# Editing an antibody Fv against a Thiothrix Hpt domain

The target was an Hpt domain-containing protein from Thiothrix, and the sequence used may represent a single domain of it. The site comprised a helix near the C-terminus, the loop following it and the nearby N-terminus.

Target sequence: MFTTLTEMLGKEAAQRFLTVAQTQLQQYQYDLQAGLQQQDWHTAAIIAHKLSATAHLYDSSTLPDLLALISSQNTEVLQQANFIDKLNQEFQQITSNIYLFIDDYP

Starting Fv: VH: QITLKESGPTLVKPTQTLTLTCTFSGFSLTTSGGRISWIRQPPGKALEWLALIFGNDYNNNNPSLKSRLTVTKDTSKNQVVLTMTNMDPVDTATYYCARMIRSSGDYYWGQGTLVTVSS VL: DIQMTQSPSSLSTSVGDRVTITCRASQGIESYLAWYQQKPGKAPKLLIYEATSLQSGVASRFSGSGSGTDFTFTISSLQPEDVATYFCQQYYQVPFTFGQGTKLEIK

This is the structural model for those sequences.
Amino acid sequence: MFTTLTEMLGKEAAQRFLTVAQTQLQQYQYDLQAGLQQQDWHTAAIIAHKLSATAHLYDSSTLPDLLALISSQNTEVLQQANFIDKLNQEFQQITSNIYLFIDDYP
Amino acid sequence: QITLKESGPTLVKPTQTLTLTCTFSGFSLTTSGGRISWIRQPPGKALEWLALIFGNDYNNNNPSLKSRLTVTKDTSKNQVVLTMTNMDPVDTATYYCARMIRSSGDYYWGQGTLVTVSS
Amino acid sequence: DIQMTQSPSSLSTSVGDRVTITCRASQGIESYLAWYQQKPGKAPKLLIYEATSLQSGVASRFSGSGSGTDFTFTISSLQPEDVATYFCQQYYQVPFTFGQGTKLEIK
Repeated sequence: MFTTLTEMLGKEAAQRFLTVAQTQLQQYQYDLQAGLQQQDWHTAAIIAHKLSATAHLYDSSTLPDLLALISSQNTEVLQQANFIDKLNQEFQQITSNIYLFIDDYP
Repeated sequence: QITLKESGPTLVKPTQTLTLTCTFSGFSLTTSGGRISWIRQPPGKALEWLALIFGNDYNNNNPSLKSRLTVTKDTSKNQVVLTMTNMDPVDTATYYCARMIRSSGDYYWGQGTLVTVSS
Repeated sequence: DIQMTQSPSSLSTSVGDRVTITCRASQGIESYLAWYQQKPGKAPKLLIYEATSLQSGVASRFSGSGSGTDFTFTISSLQPEDVATYFCQQYYQVPFTFGQGTKLEIK
């Protein structure tokens, strides 16, 4: 879990990085949800583009795809009733994985 | 030594709310690695993970049960509480609380409590 | 969700025989796999964690191997007290998921 960060930084530094990054991820999740709920596609796309630059660090094969749909403004998909739920479930999965990884701290 | 024990009602009627308490000793939820899982096993069936709670109030509930589950804690009493709404006969199971920390080999289960849901 | 497919579902063999049980994960879980023994009316007992690590106090006839998606649990020489249900669990990510179990009996 979090192999890329661990190889780059070592386990202890990866845990410190993720502890800080978790707060940033919560803010991204909140801002994306707010933009999508208001149908502010432009603002949501800007936020998704910013997060996409580091999304590969979070051990999620799904998050990059969800962010690409937002950043390309695929409004047909973004307006589906379950899209925001899928996005939030993925953020929740990443959050749980972060806390599992931090609790593996020796 | 780490111990966990589940307590609560053994019989619940359909639609009622189940409340189970896990009382534990030998560790604290307020320290690093402080986490507890709730798990259930219907008679003769596979185990199903229900929820995970961390010492920092973050938790993750099994999405198959959605908003039916609430997990809370009382660190002063060394207790974690599972609340499950709108009980149905399919929820009849033995309910366990467990400490499962892979990095330390801390894999401890309570003895379990059977909860029967029937009219 | 990560599905755990366990086989066989039941097994009947003789004391002293080698027992092999397999689990396959629907996606990669690295080595975050545990093997449990469960006797009727009892809580599960951990035997193997991190796919290969023997839990303290567990007999050396029990072993585990594998990583990624394919995992194997072995009893090198079956003993009468090993009659139980055995199952795997992934703890790579939530929801944690379990195999359906293998009921082991002696002929």

Residues are numbered sequentially along each chain, without an antibody numbering scheme. All structures and binding effects were computed, and none was tested by experiment.

At the start, CDR-H2 lay along the target helix from Gln92 to Asp103. CDR-H1 and CDR-L3 met at target Leu100, CDR-H3 reached Asp104, and VL covered Met1. Each round was compared with the working design, the best variant up to that point.

## Round 1: VH Arg35Ser and VL Phe96Leu

Serine went in place of VH Arg35 and leucine in place of VL Phe96. Both old residues had rested against target Leu100, and the arginine had also formed a salt bridge with Asp104. The variant came out behind in the prediction and was dropped. It had no reliable pose, so thinner packing around Leu100 was only a possible cause, and neither edit could be singled out.

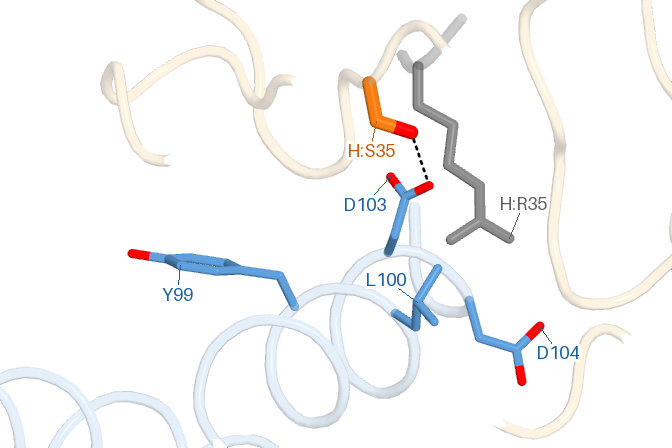
Serine (orange) in place of VH Arg35 (gray), with target Tyr99, Leu100, Asp103 and Asp104 in blue. Throughout, dashed lines are the polar contacts of just the one model drawn; the text goes by what most predictions agree on, which may be fewer bonds.

## Round 2: VL Gln93Leu and Phe96Leu

This round put leucine in place of both VL Gln93, which had grazed target Gln93, Asn97 and Leu100, and VL Phe96, which had packed against Leu100. The pair was predicted to weaken binding greatly, and the starting design stayed. The Fv could not be placed with confidence. A branched leucine may have been a poor substitute for the flat ring, though the lost glutamine could also have mattered.

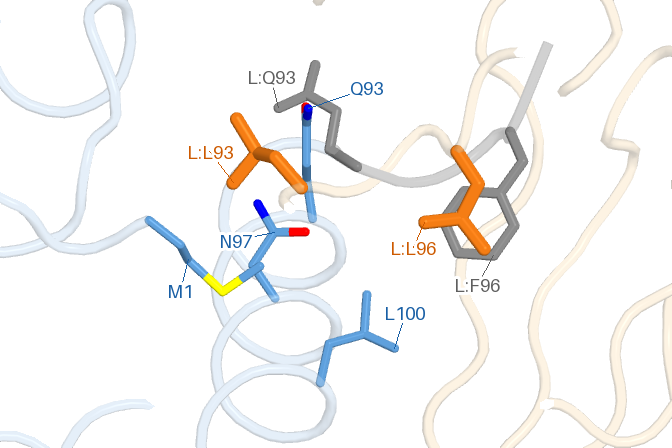
Leucines in place of VL Gln93 and Phe96, near target Gln93, Asn97 and Leu100.

## Round 3: VH Asn60Val and Ser103Lys

Valine was tried in place of VH Asn60, a hydrogen-bond partner of target Ser96, with lysine in place of VH Ser103, which had leaned on target Asp104. The result was superior by the score and became the working design.

The valine only brushed target Gln92 and Ser96, and VH Tyr58 stopped packing against Ser96. The lysine lay across target Asp104 and Tyr105. Its longer reach may have offset the like charge of target Lys11 nearby, but the gain could equally have come from the valine.

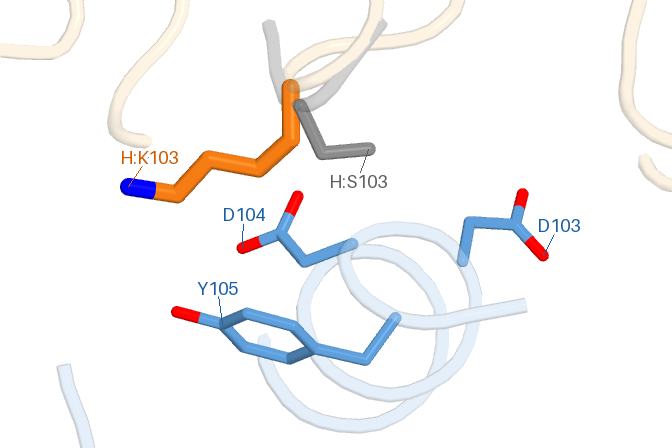
Lysine in place of VH Ser103, beside target Asp103, Asp104 and Tyr105.

## Round 4: VH Asn56Arg and Tyr58Arg

Arginine went in place of both VH Asn56 and Tyr58. Each had contacted target Tyr99, and the tyrosine had also packed against Thr95 and hydrogen-bonded to Ser96. The change was computed to be highly unfavorable and was discarded. VH Arg56 found no lasting partner, while Arg58 hydrogen-bonded to target Thr95 and still touched Tyr99. Long, charged side chains probably suited this uncharged stretch of helix poorly.

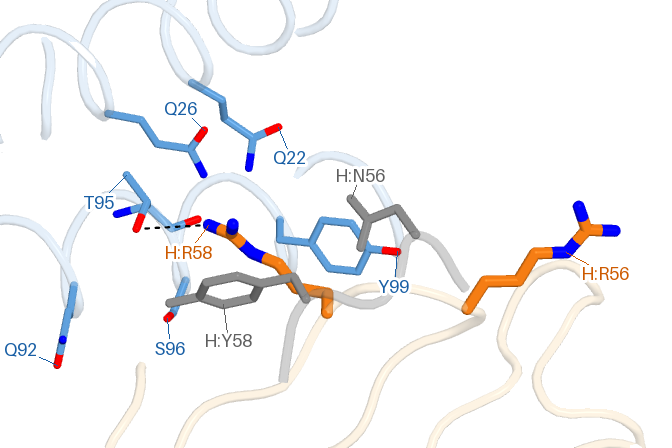
Arginines in place of VH Asn56 and Tyr58, with target Gln92, Thr95, Ser96 and Tyr99.

## Round 5: VH Asp57Glu, Tyr58Pro and Lys103Thr

VH received glutamate in place of Asp57, proline in place of Tyr58 and threonine in place of Lys103. The aspartate had made no consistent contact, the tyrosine had engaged target Thr95, Ser96 and Tyr99, and the lysine had covered Asp104 and Tyr105. This variant finished far behind the working design in the prediction, with no dependable pose. Proline was a plausible culprit, since it removes the ring and constrains the backbone, but its effect was not isolated.

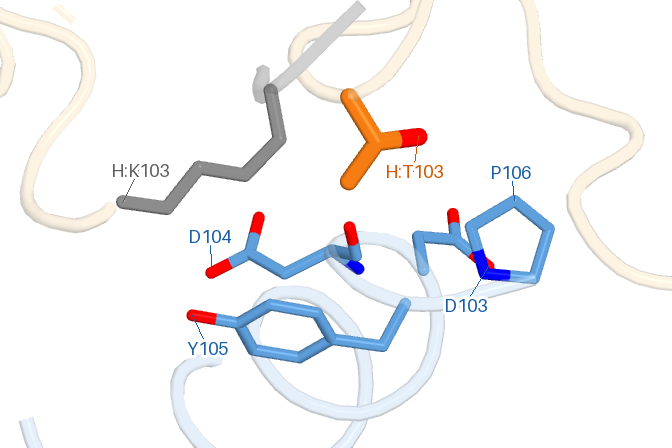
Threonine in place of VH Lys103, overlaid on the working design's pose near target Asp104, Tyr105 and Pro106.

## Round 6: VH Tyr58Ser and Arg102Ile

Serine in place of VH Tyr58, the ring against target Thr95 and Tyr99, was combined with isoleucine in place of VH Arg102. The arginine had touched target Met1, Leu100 and Asp104, forming a salt bridge with the last. The edits were predicted to diminish binding sharply and were not kept. The bound arrangement was uncertain, but serine lacks the ring's surface and isoleucine cannot pair with a carboxylate, so both ends of the interface may have suffered.

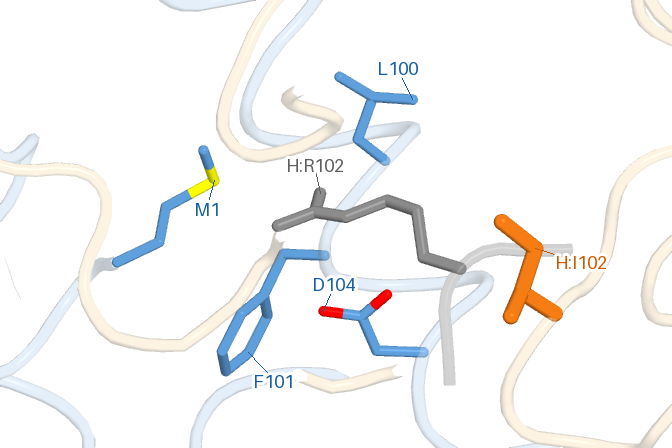
Isoleucine in place of VH Arg102, overlaid on the working design's pose with target Met1, Leu100, Phe101 and Asp104.

## Round 7: VH Val60Thr and VL Phe96Thr

Threonine went in place of VH Val60, lightly in touch with target Gln92 and Ser96, and of VL Phe96, which had sat against target Leu100. The variant was inferior by the score and was set aside.

VH Thr60 gained a hydrogen bond to target Gln92, and VH Ser32 and Tyr58 picked up packing with target Pro106 and Ser96, respectively. VL Thr96, however, no longer held Leu100. That hydrophobic loss may have outweighed the additions.

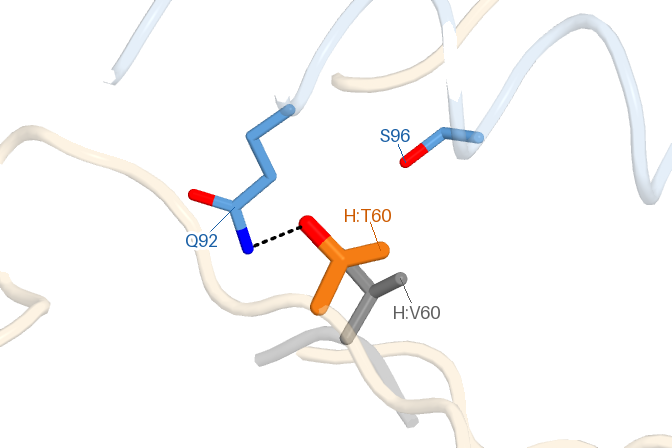
Threonine in place of VH Val60, next to target Gln92 and Ser96.

## Round 8: VH Val60His and VL Glu30Leu

Next came histidine in place of VH Val60, at the edge of target Gln92 and Ser96, and leucine in place of VL Glu30, which had hydrogen-bonded to the backbone of target Met1. Predicted binding weakened markedly, leaving the working design unchanged. No trustworthy pose emerged. Leucine's side chain cannot make that hydrogen bond, and histidine may have crowded the helix.

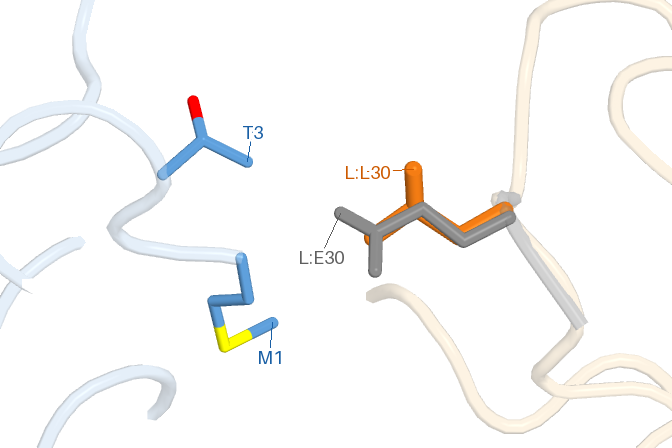
Leucine in place of VL Glu30, overlaid on the working design's pose beside target Met1 and Thr3.

## Round 9: VH Asn59Thr, Lys103Ser and Tyr107His

VH took threonine in place of Asn59, histidine in place of Tyr107 and the original serine in place of Lys103. Only the lysine had made steady contact, against target Asp104 and Tyr105 and close to Lys11. Together the edits were predicted to strengthen binding, and all were carried forward.

VH Ser103 packed against target Asp104 and hydrogen-bonded to the backbone of Tyr105. That tyrosine also gained packing from VH Ser104 and a hydrogen bond from VH Asp106. Along the helix, VH Thr59 skimmed target Gln92, and VH Tyr58 traded its hydrogen bond to Ser96 for packing. VH His107 had no regular partner. A closer fit around Tyr105 and relief of charge repulsion were plausible reasons, though the edits were not tested separately.

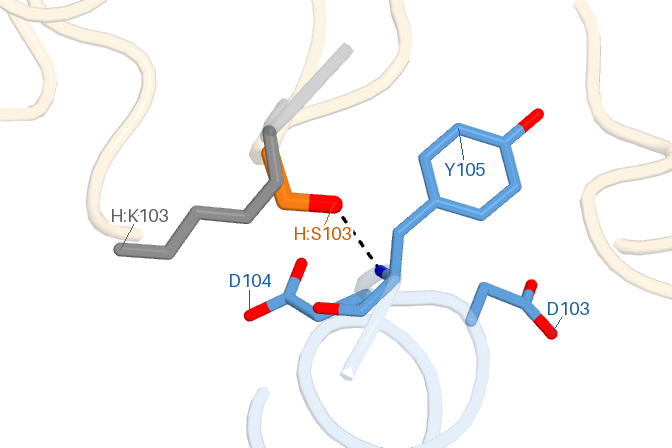
Serine in place of VH Lys103, with target Asp103, Asp104 and Tyr105.

## Round 10: VH Arg35Ser and VL Tyr91Leu

Serine in place of VH Arg35 was paired with leucine in place of VL Tyr91. The arginine had packed against target Leu100, its salt bridge by now being to Asp103, while the tyrosine had no stable target contact. The pair came out ahead in the prediction and entered the working design.

Neither new side chain engaged the target consistently. Instead, the backbone of VH Gly34 hydrogen-bonded to target Asp103, VL Tyr32 hydrogen-bonded to target Asp104, and VL Gln93 packed against target Gln93. Smaller side chains may have let the neighboring loops settle. The same serine had appeared in round 1, suggesting that its companion edit or the surrounding sequence made the difference.

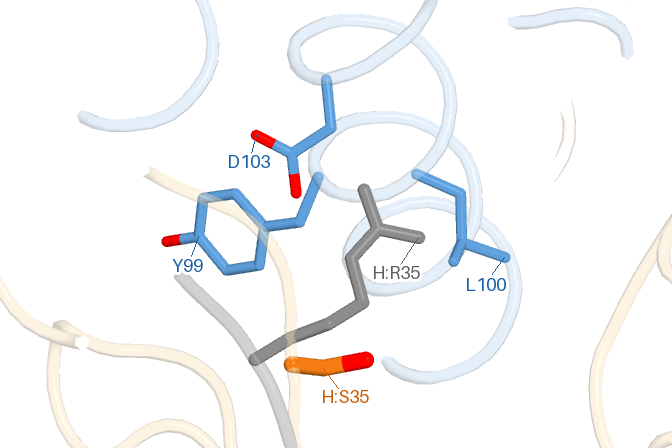
Serine in place of VH Arg35, near target Tyr99, Leu100 and Asp103.

## Round 11: VH Gly33His and Arg102Trp, VL Tyr32His

Histidine went in place of VH Gly33 and VL Tyr32, and tryptophan in place of VH Arg102. The glycine had just reached target Asp103. The other two had made polar bonds to Asp104, with the arginine also spanning Met1 and Leu100. Far inferior by the score, the variant was dropped. Its pose was unresolved, but added bulk and the loss of Asp104's charged partner were reasonable suspects.

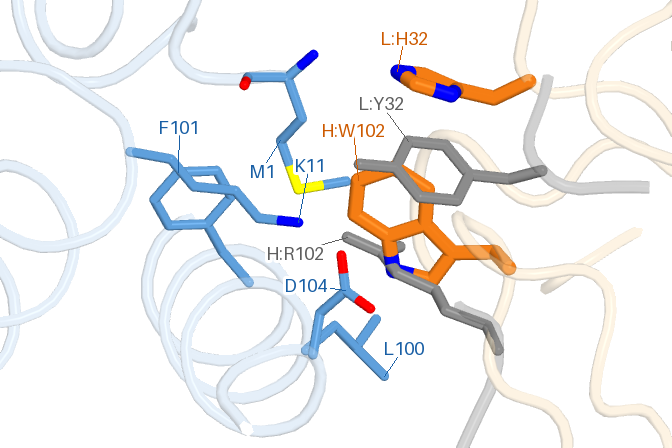
Tryptophan in place of VH Arg102 and histidine in place of VL Tyr32, with target Met1, Leu100 and Asp104.

## Round 12: VH Asp106Tyr and VL Tyr32Leu

This round put tyrosine in place of VH Asp106 and leucine in place of VL Tyr32, which had hydrogen-bonded to target Tyr105 and Asp104, respectively. The combination was computed to be strongly unfavorable and was not adopted.

The new tyrosine had no persistent contact, and the leucine only grazed target Met1. The Fv shifted, bringing VH Phe54, Val60 and Met100 against target Ser96, Gln92 and Leu100, respectively, while VH Arg102 lost its packing against Met1, Leu100 and Asp104. The lost hydrogen bonds may have helped to keep that arginine seated.

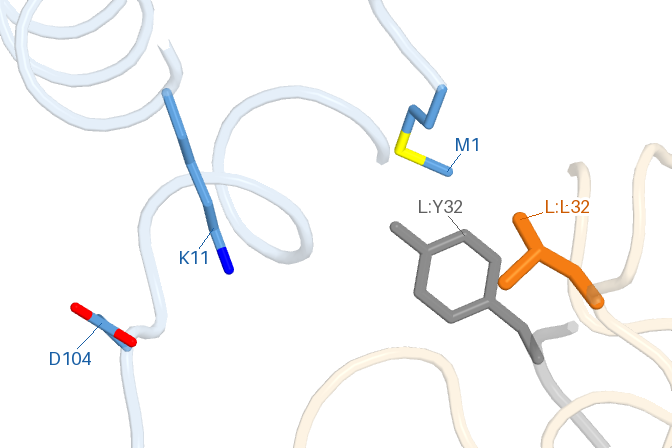
Leucine in place of VL Tyr32, with target Met1, Lys11 and Asp104.

## Round 13: VH Tyr58Gln and VL Phe96Met

Glutamine was tried in place of VH Tyr58, which had lain over target Thr95, Ser96 and Tyr99, and methionine in place of VL Phe96, the partner of target Leu100. The edits were predicted to diminish binding, so the working design stood. Methionine preserved the Leu100 contact and VH Phe54 gained one with Ser96, but glutamine scarcely reached Thr95. Lost aromatic packing along the helix was a likely cost, although the methionine may have contributed.

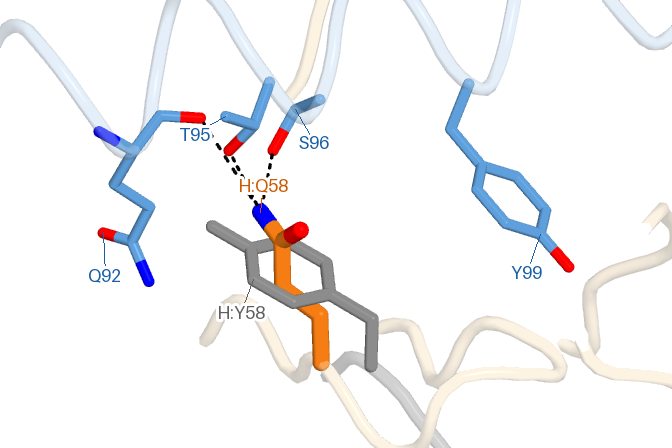
Glutamine in place of VH Tyr58, facing target Gln92, Thr95, Ser96 and Tyr99.

## Round 14: VH Ile101Gln and Arg102Tyr, VL Tyr32Asn

The edits were glutamine in place of VH Ile101, tyrosine in place of VH Arg102 and asparagine in place of VL Tyr32. The isoleucine had brushed target Asp103, the arginine had spanned Met1, Leu100 and Asp104, and the old tyrosine had hydrogen-bonded to Asp104. The prediction put this variant far behind, and it was discarded. No convincing pose was available, but as in round 11, removing both polar partners of Asp104 offered an explanation.

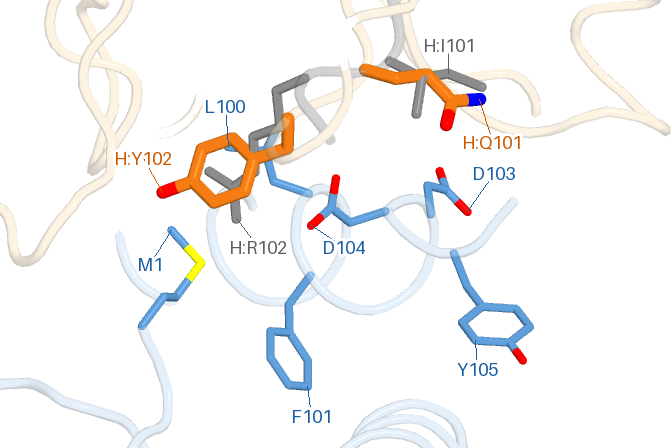
Glutamine and tyrosine in place of VH Ile101 and Arg102, with target Met1, Leu100, Asp103 and Asp104.

## Round 15: VH Ser103Tyr and VL Gln93Asp

Tyrosine went in place of VH Ser103, which had touched target Asp104 and bonded to the Tyr105 backbone, and aspartate in place of VL Gln93, which had rested on target Gln93. Binding was predicted to weaken substantially, and neither edit was kept. The complex was too uncertain for contacts to explain why. A rigid ring may not have fitted where serine and flexible lysine had, or the new carboxylate may have been costly to bury.

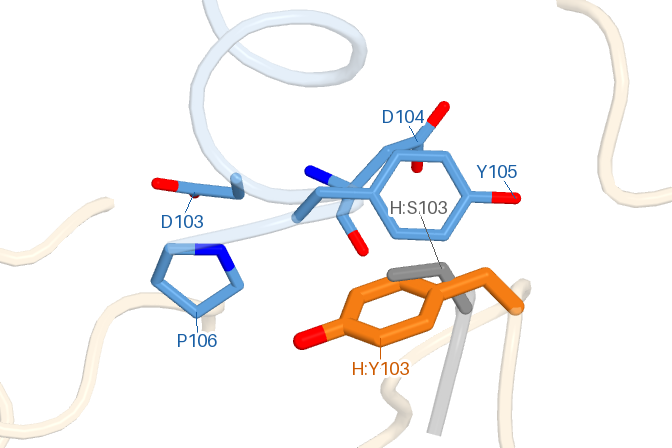
Tyrosine in place of VH Ser103, beside target Asp103, Asp104, Tyr105 and Pro106.

## The best design and what the target favors

The best design was that of round 10, which was far superior to the start by the score and had a confidently modeled interface. It differed from the start in carrying VH Ser35, Thr59, Val60 and His107, and VL Leu91.

Final Fv: VH: QITLKESGPTLVKPTQTLTLTCTFSGFSLTTSGGSISWIRQPPGKALEWLALIFGNDYTVNNPSLKSRLTVTKDTSKNQVVLTMTNMDPVDTATYYCARMIRSSGDHYWGQGTLVTVSS VL: DIQMTQSPSSLSTSVGDRVTITCRASQGIESYLAWYQQKPGKAPKLLIYEATSLQSGVASRFSGSGSGTDFTFTISSLQPEDVATYFCQQLYQVPFTFGQGTKLEIK

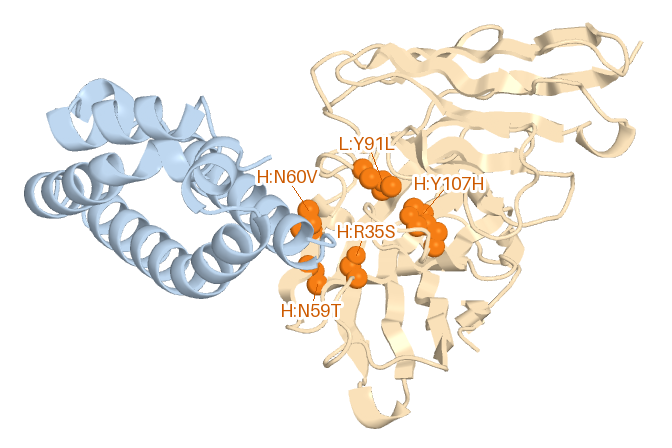
The final complex, with the target in pale blue, the Fv in pale orange and side chains that differ from the start as orange spheres.

Because edits always came in groups, preferences at single positions remained inferences. Along the helix, the predictions favored aromatic packing: VH Tyr58 over target Thr95, Ser96 and Tyr99, and VL Phe96 against Leu100. VH Phe54, never edited, and VH Asn56 completed the cover of target Tyr99.

Beyond the helix, they favored specific polar partners. These were VH Arg102 and VL Tyr32 for target Asp104, a small VH Ser103 together with VH Asp106 for target Tyr105, and VL Glu30 for the backbone of target Met1. Smaller residues at VH 35 and VL 91 were favored as a pair, even at the price of a salt bridge. The predictions argued against stripping the rings from VH 58 or VL 96, placing arginines against the uncharged stretch of helix, and trading the polar partners of target Asp104 and Tyr105 for bulky or hydrophobic side chains.